# A minibinder against a Desulfovibrio SRPBCC protein

The starting design is a helical minibinder of 67 residues, set against a largely hydrophobic patch on an SRPBCC domain-containing protein from Desulfovibrio.

Target: MSGLFSHIMERTITVEATPWTLWKVLTEFSGYGSWNALYPEAEGAPRVGADIDAFVRLVSDKPMRTTLRVLAAEHSKELVWMARYALPGFLDMTHCFIIAPVDRYGSRFTHGIRVSGILTPLYAKALRNVAEPNLERMTQSLKARAEARR

Starting binder: MSRRKARAFARVIRKHYAPDRTEEELAEIIAYSFRLDADAGLRGLFLFAPPDSEAYRELRRVAREPD

Folding the sequences together gives this model.
Amino acid sequence: MSGLFSHIMERTITVEATPWTLWKVLTEFSGYGSWNALYPEAEGAPRVGADIDAFVRLVSDKPMRTTLRVLAAEHSKELVWMARYALPGFLDMTHCFIIAPVDRYGSRFTHGIRVSGILTPLYAKALRNVAEPNLERMTQSLKARAEARR
Amino acid sequence: MSRRKARAFARVIRKHYAPDRTEEELAEIIAYSFRLDADAGLRGLFLFAPPDSEAYRELRRVAREPD
């Protein structure tokens, strides 16, 4: 069953901040500890091919150290990174961020996590009970931080 | 890995991470992962079990059992 080995979580919001401001909040990794429930720590560069040394609350509230490989980074438009656990195809996590202007001072922010691989069914409840709430908290905190930054 | 050991791992995984899946379904997945790569299969079982957790202790106990 194709859905058995894949779990997708996505959020879309409107943010009263420019794409540039959103990008700055999203990519200032040293600030994550003050707002980001999903990634309580991160260090690195938003550059394709770079590794971000991070901690993530994906299947446990105890943060797990994770290396995120940046796959796409287009300033104020798109950021994508990926982690591979155990072995490629066993448990892979990809986080995609898309930013688009709505008007002169607003943005549409969409981001989602895809977890996939043969081990995905082992963690289905944890993904729903840990990853999804933390993605939601990250979404609302990003909005708040970006809007406060005017 | 024996069918019995795969089911023992599946019981631990079901308890902590996947209570809405059957033991048999989980055991088949676990056995398959070990056939592909036993070290990666084992790493996958412990991936989110901190060393001071009940899940870790239960997984270690099963891992020490003979096949």

The binder's first two helices close around target Leu122, with binder Tyr17 beside target Tyr123. Its second and third helices cover target Phe90 and Leu87, and binder Phe48 lies among target Val59, Met64, Leu91 and Tyr123. Salt bridges join binder Asp20 to target Arg128 and binder Asp52 to target Lys62.

All structures and binding effects here are computed estimates awaiting experimental confirmation. Each mutant is built on, and compared with, the template, meaning the best design so far.

## The helices around target Leu122 and Phe90

Ile13→Val with Ser33→Gly: predicted binding deteriorates sharply. Binder Val13 still meets target Leu122, but Gly33 only grazes target Phe90, where serine rested against the ring. Both side chains shrink, and glycine also tends to destabilize helices.

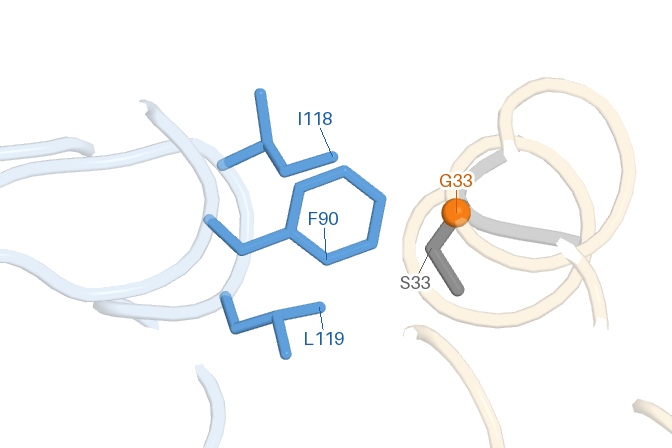
Ser33→Gly near target Phe90, Ile118 and Leu119, with the old side chain gray, the new one orange and target residues blue. Dashes in these pictures mark polar contacts in a single prediction; the text counts only contacts that most of the models share.

The binder is changed by Tyr32→Glu and Leu45→Glu. A severe impairment is predicted, with no reliable placement on the target. Binder Tyr32 lies against target Ile118 in the template, and Leu45 skirts target Leu122 and Tyr123. Charges are plausibly costly in such nonpolar surroundings.

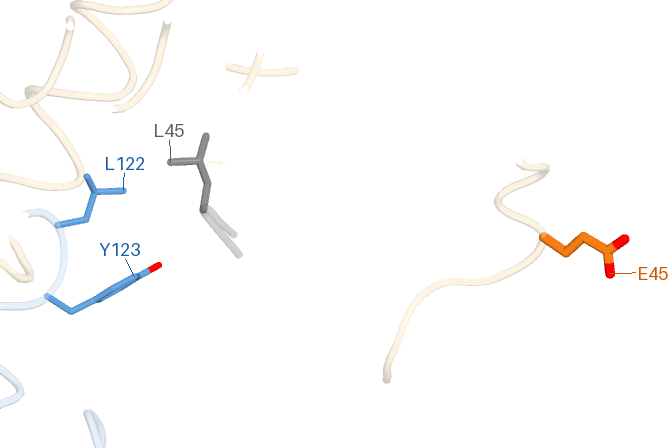
Leu45→Glu near target Leu122 and Tyr123, with the mutant laid onto the template's pose.

The computed verdict on Ile13→Met with Ser33→Ala is improved binding. In the binder's first helix, the longer Met13 keeps target Leu122 and also reaches Tyr123. Ala33 stays against target Phe90, shedding a hydroxyl and favoring the helix. Either could explain the gain, and this mutant becomes the template.

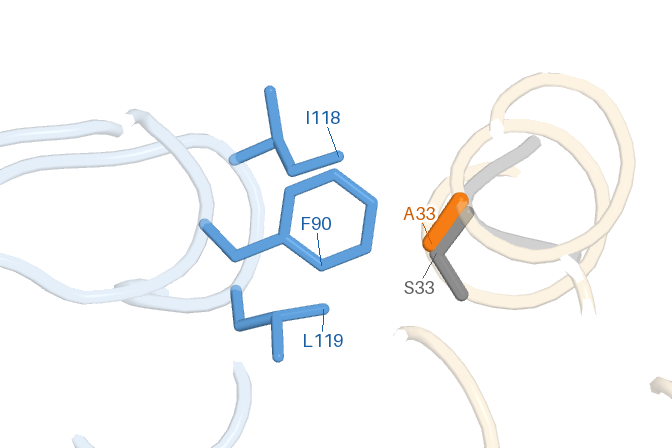
Ser33→Ala beside target Phe90, Ile118 and Leu119.

## The aromatic contacts and their neighbors

Predicted binding with Tyr17→Ile and Ile30→Met worsens. Binder Ile17 touches target Tyr123 and Ala126 but lacks the template's backbone hydrogen bond to Ala126. Met30 largely withdraws from target Leu122, and binder Phe48 loses target Val59 and Met64. The hydrophobic fit appears to loosen.

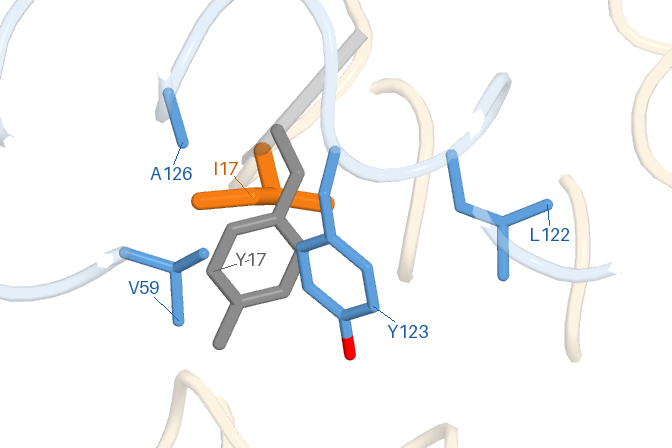
Tyr17→Ile among target Val59, Leu122, Tyr123 and Ala126.

Leu36→Val with Phe48→Tyr: modelled binding falls below the template's. Binder Val36 still meets target Phe90, while Tyr48 gives up target Leu91 and picks up Ser60. The hydroxyl may suit this greasy site poorly, though valine's weaker helix preference could also contribute.

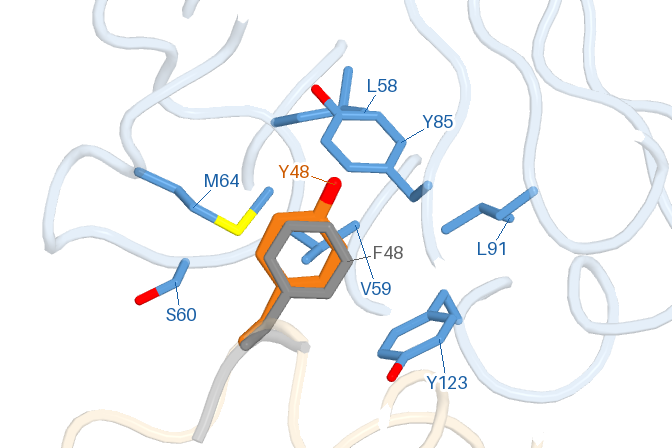
Phe48→Tyr among target Leu58, Val59, Ser60, Met64, Tyr85, Leu91 and Tyr123.

Changing the binder by Tyr17→Phe and Leu26→Ile has essentially no net predicted effect. Binder Phe17 keeps target Tyr123, and Ile26 keeps target Leu122. The backbone bond to target Ala126 disappears, suggesting that neither it nor the tyrosine hydroxyl is essential. The template stays.

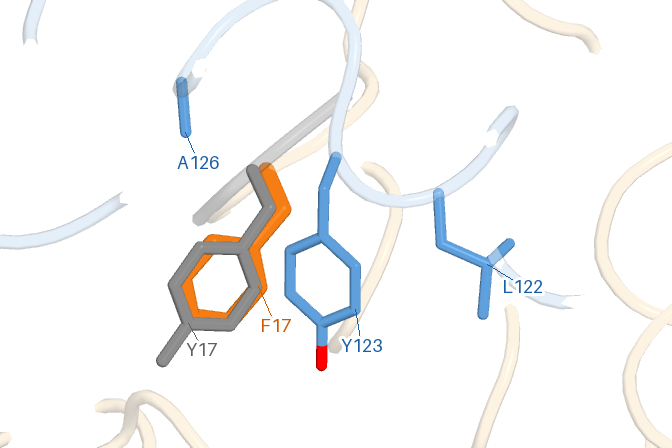
Tyr17→Phe beside target Leu122, Tyr123 and Ala126.

## The binder's third helix

The verdict on Ala40→Ser with Gly41→Met is greatly reduced predicted binding, and the complex cannot be modelled with confidence. In the template, binder Ala40 nestles against target Leu87 and Phe90, with Gly41 just brushing Phe90. Methionine may not fit so tight a space, although serine's part is unresolved.

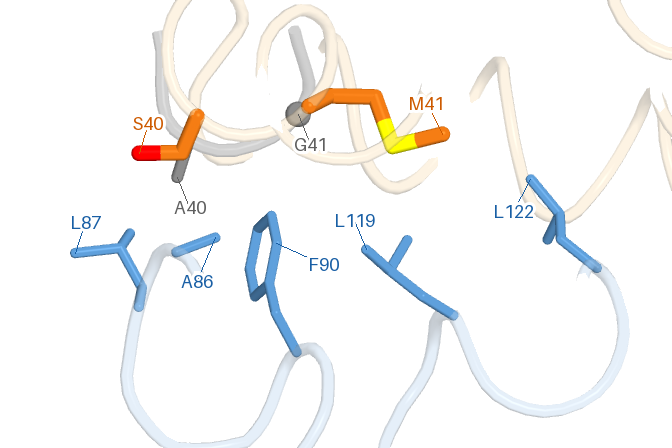
Ala40→Ser and Gly41→Met near target Ala86, Leu87, Phe90, Leu119 and Leu122.

Binding with Ala8→Arg, Leu47→Val and Arg64→Glu is predicted to improve. Binder Val47 keeps target Tyr85 but lets go of Met64, and binder Leu45 gains a backbone hydrogen bond to target Tyr123. Positions 8 and 64 make no lasting contact with the target, so any effect is probably indirect. Credit cannot be divided, and all three enter the template.

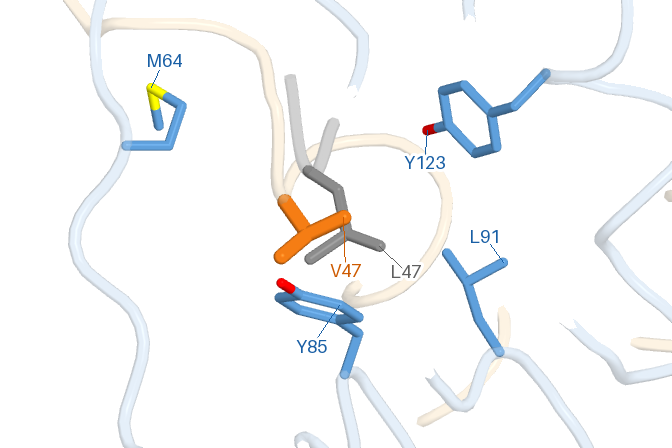
Leu47→Val near target Met64, Tyr85, Leu91 and Tyr123.

Leu45→Ala with Val47→Leu: computed binding collapses, leaving the binder's position uncertain. Earlier templates tolerate Leu47 against target Tyr85, so suspicion falls on Ala45. Alanine could still make the backbone bond to target Tyr123, which suggests that leucine's bulk supports the local structure.

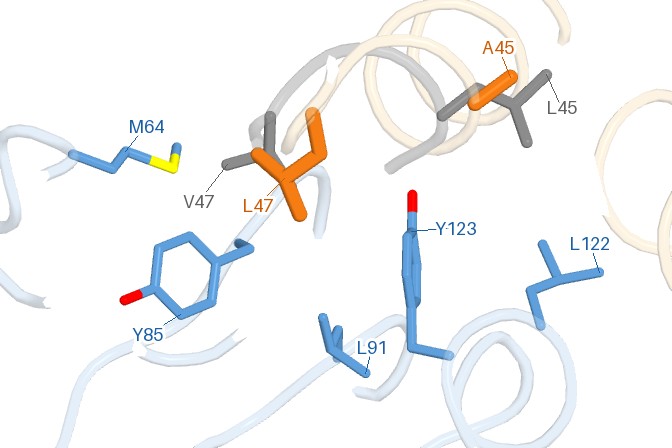
Val47→Leu and Leu45→Ala near target Met64, Tyr85, Leu91, Leu122 and Tyr123.

## The loops and the second helix

The binder is changed by Tyr17→Gln and Arg21→Gly, and a large predicted impairment follows. Binder Gln17 retains target Tyr123 but loses Val59 and Ala126. Gly21 gives up arginine's contact with target Pro121, including a hydrogen bond to its backbone. Glycine may also slacken this loop.

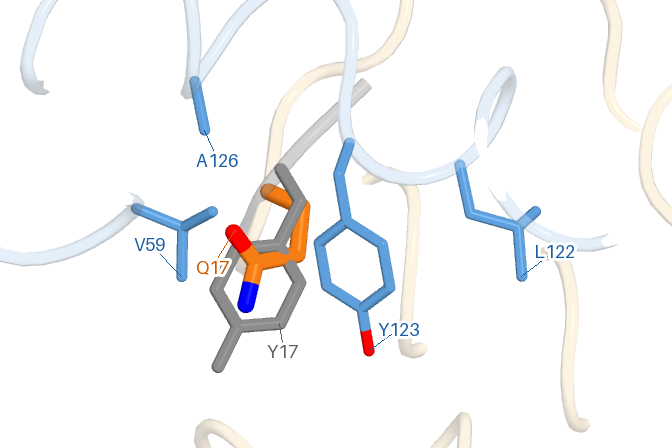
Tyr17→Gln among target Val59, Leu122, Tyr123 and Ala126.

The modelled verdict on Leu26→His with Asp52→Asn is reduced binding. Binder His26 still touches target Leu122, but sets a polar ring against a nonpolar side chain. Neutral Asn52 loses the salt bridge to target Lys62. Either change could account for the decline.

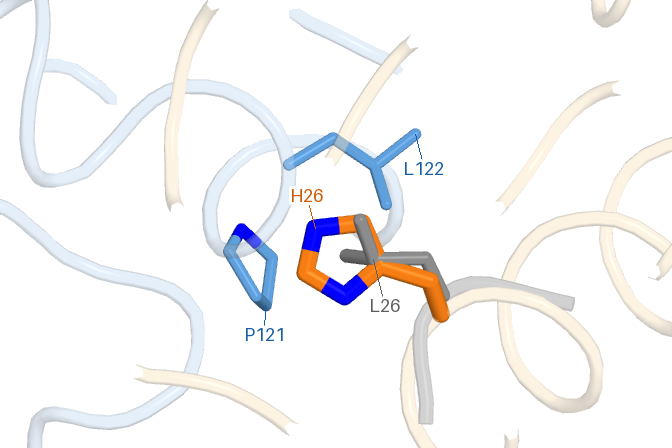
Leu26→His beside target Pro121 and Leu122.

Expected binding with Leu36→Tyr and Asp37→Val worsens greatly, and no dependable binding arrangement emerges. The template's Leu36 rests on target Phe90, and its Asp37 on target Leu87. Tyrosine may crowd the site, while branched valine may distort the turn into the third helix.

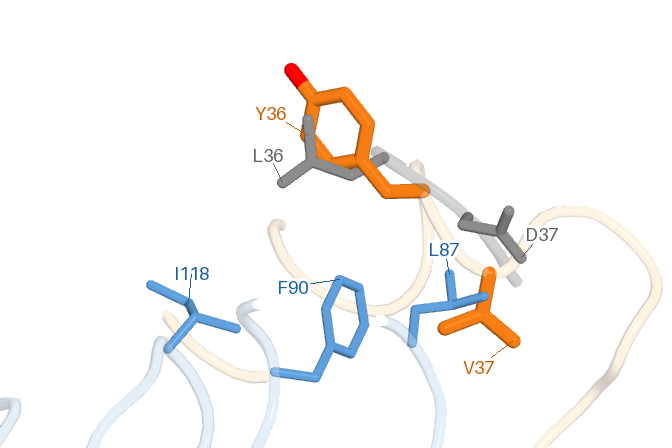
Leu36→Tyr and Asp37→Val near target Leu87, Phe90 and Ile118.

Ala18→Ser with Ala40→Glu: predicted binding holds roughly steady. Binder Ser18 keeps target Leu122 and hydrogen-bonds to the backbone of target Pro121. Glu40 keeps target Leu87 and Phe90 and bonds to Leu87's backbone. The cost of stripping water from these polar groups may cancel their new bonds. The template is retained.

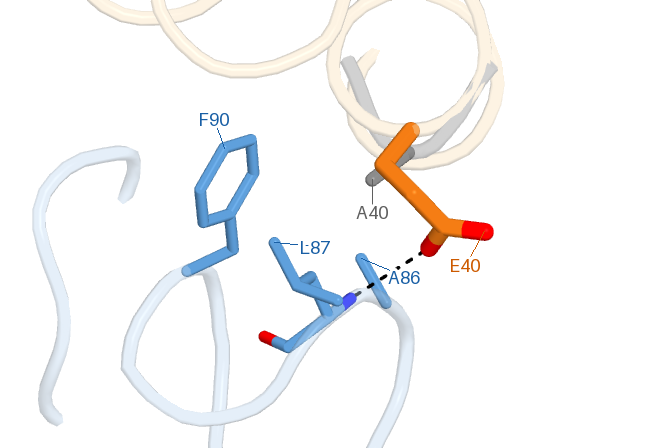
Ala40→Glu beside target Ala86, Leu87 and Phe90.

The binder is changed by Leu26→Val and Glu65→Gln, and the prediction is enhanced binding. Binder Val26 still meets target Leu122, and Gln65 has no persistent target partner. Binder Ala33 regains target Phe90, while Tyr17 loses target Ala126 and Ile30 loses target Leu122. These shifts do not clearly explain the gain. Both substitutions join the template.

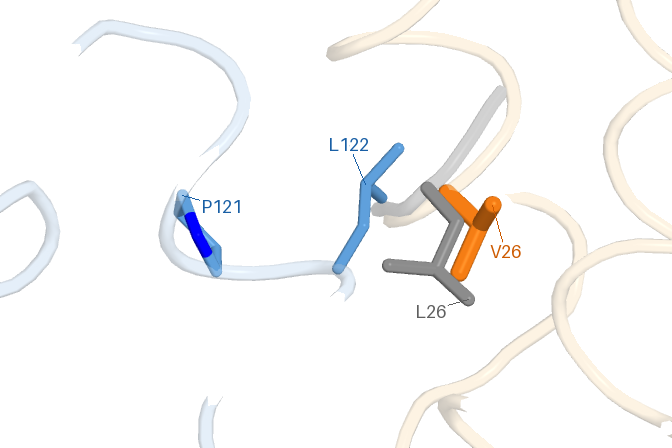
Leu26→Val beside target Pro121 and Leu122.

## The contacts around target Tyr85

The verdict on Ala18→Leu with Phe48→Tyr is far weaker predicted binding, without a trustworthy model of the complex. The template's Ala18 sits against target Leu122, where leucine may be too bulky. Its Phe48 lies among target Leu58, Val59, Tyr85 and Tyr123. Tyrosine there again accompanies a loss, though again with a second substitution.

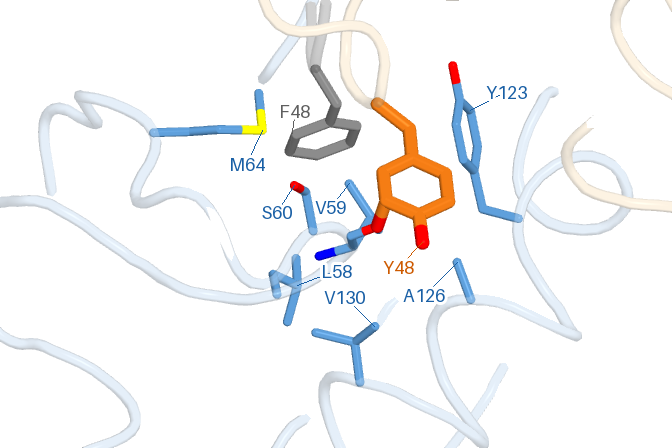
Phe48→Tyr near target Leu58, Val59, Ser60, Met64, Tyr123, Ala126 and Val130.

Predicted binding with Asp37→Leu and Arg43→His worsens steeply. Binder Leu37 adds target Phe90 to its Leu87 contact, while His43 loses arginine's faint contact with target Tyr85, Ala86 and Leu87. Binder Ile29 and Ala33 both lose target Leu119. Aspartate may help shape the turn, which would fit the Val37 mutant too.

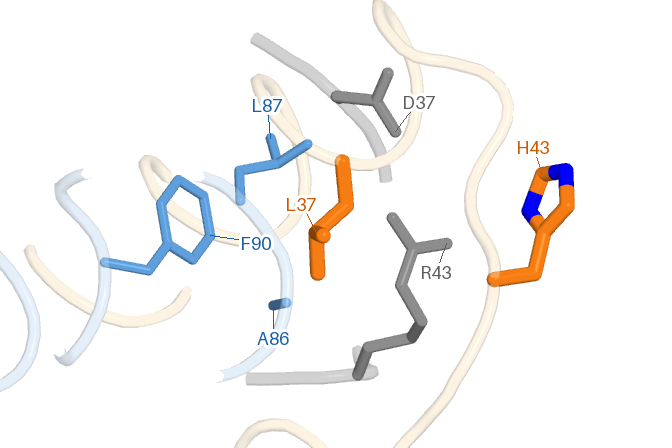
Asp37→Leu and Arg43→His near target Ala86, Leu87 and Phe90, with the old binder laid onto the new pose.

## What the target asks of a binder

The best design carries Ala8→Arg, Ile13→Met, Leu26→Val, Ser33→Ala, Leu47→Val, Arg64→Glu and Glu65→Gln. Its interface is confidently modelled, and its predicted binding is far better than the starting design's.

Final binder: MSRRKARRFARVMRKHYAPDRTEEEVAEIIAYAFRLDADAGLRGLFVFAPPDSEAYRELRRVAEQPD

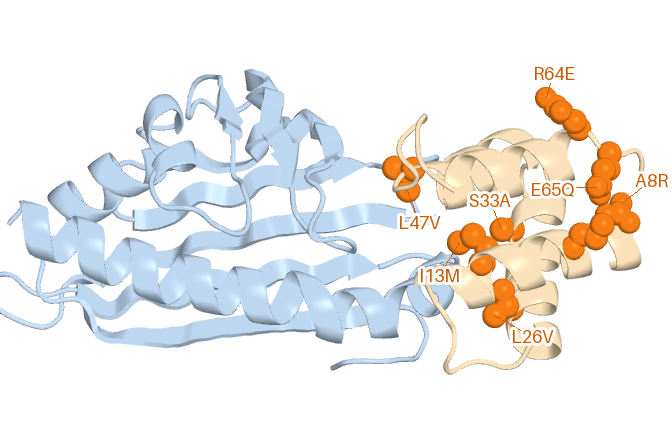
The whole final complex, with the target pale blue, the binder pale orange and side chains that differ from the start as orange spheres.

Because the substitutions come in groups, these preferences are inferences. The predictions favor a close hydrophobic fit around target Leu122 and Tyr123, supplied by binder Met13, an aromatic ring at 17, a small residue at 18, a compact aliphatic side chain at 26, and Ile29. Over target Phe90 and Leu87, they favor binder Ala33, Leu36 and Gly41, with alanine or glutamate at 40. Near target Tyr85 and Val59, they favor binder Val47 and Phe48, supported by Leu45.

At the rim, the favored designs keep binder Arg21 against target Pro121, Asp37 in the turn, and the aspartates paired with target Arg128 and Lys62. The predictions discourage glycine at binder position 33, added bulk at 18, 36 or 41, tyrosine at 48, charges at 32 or 45, and hydrophobic replacements for Asp37.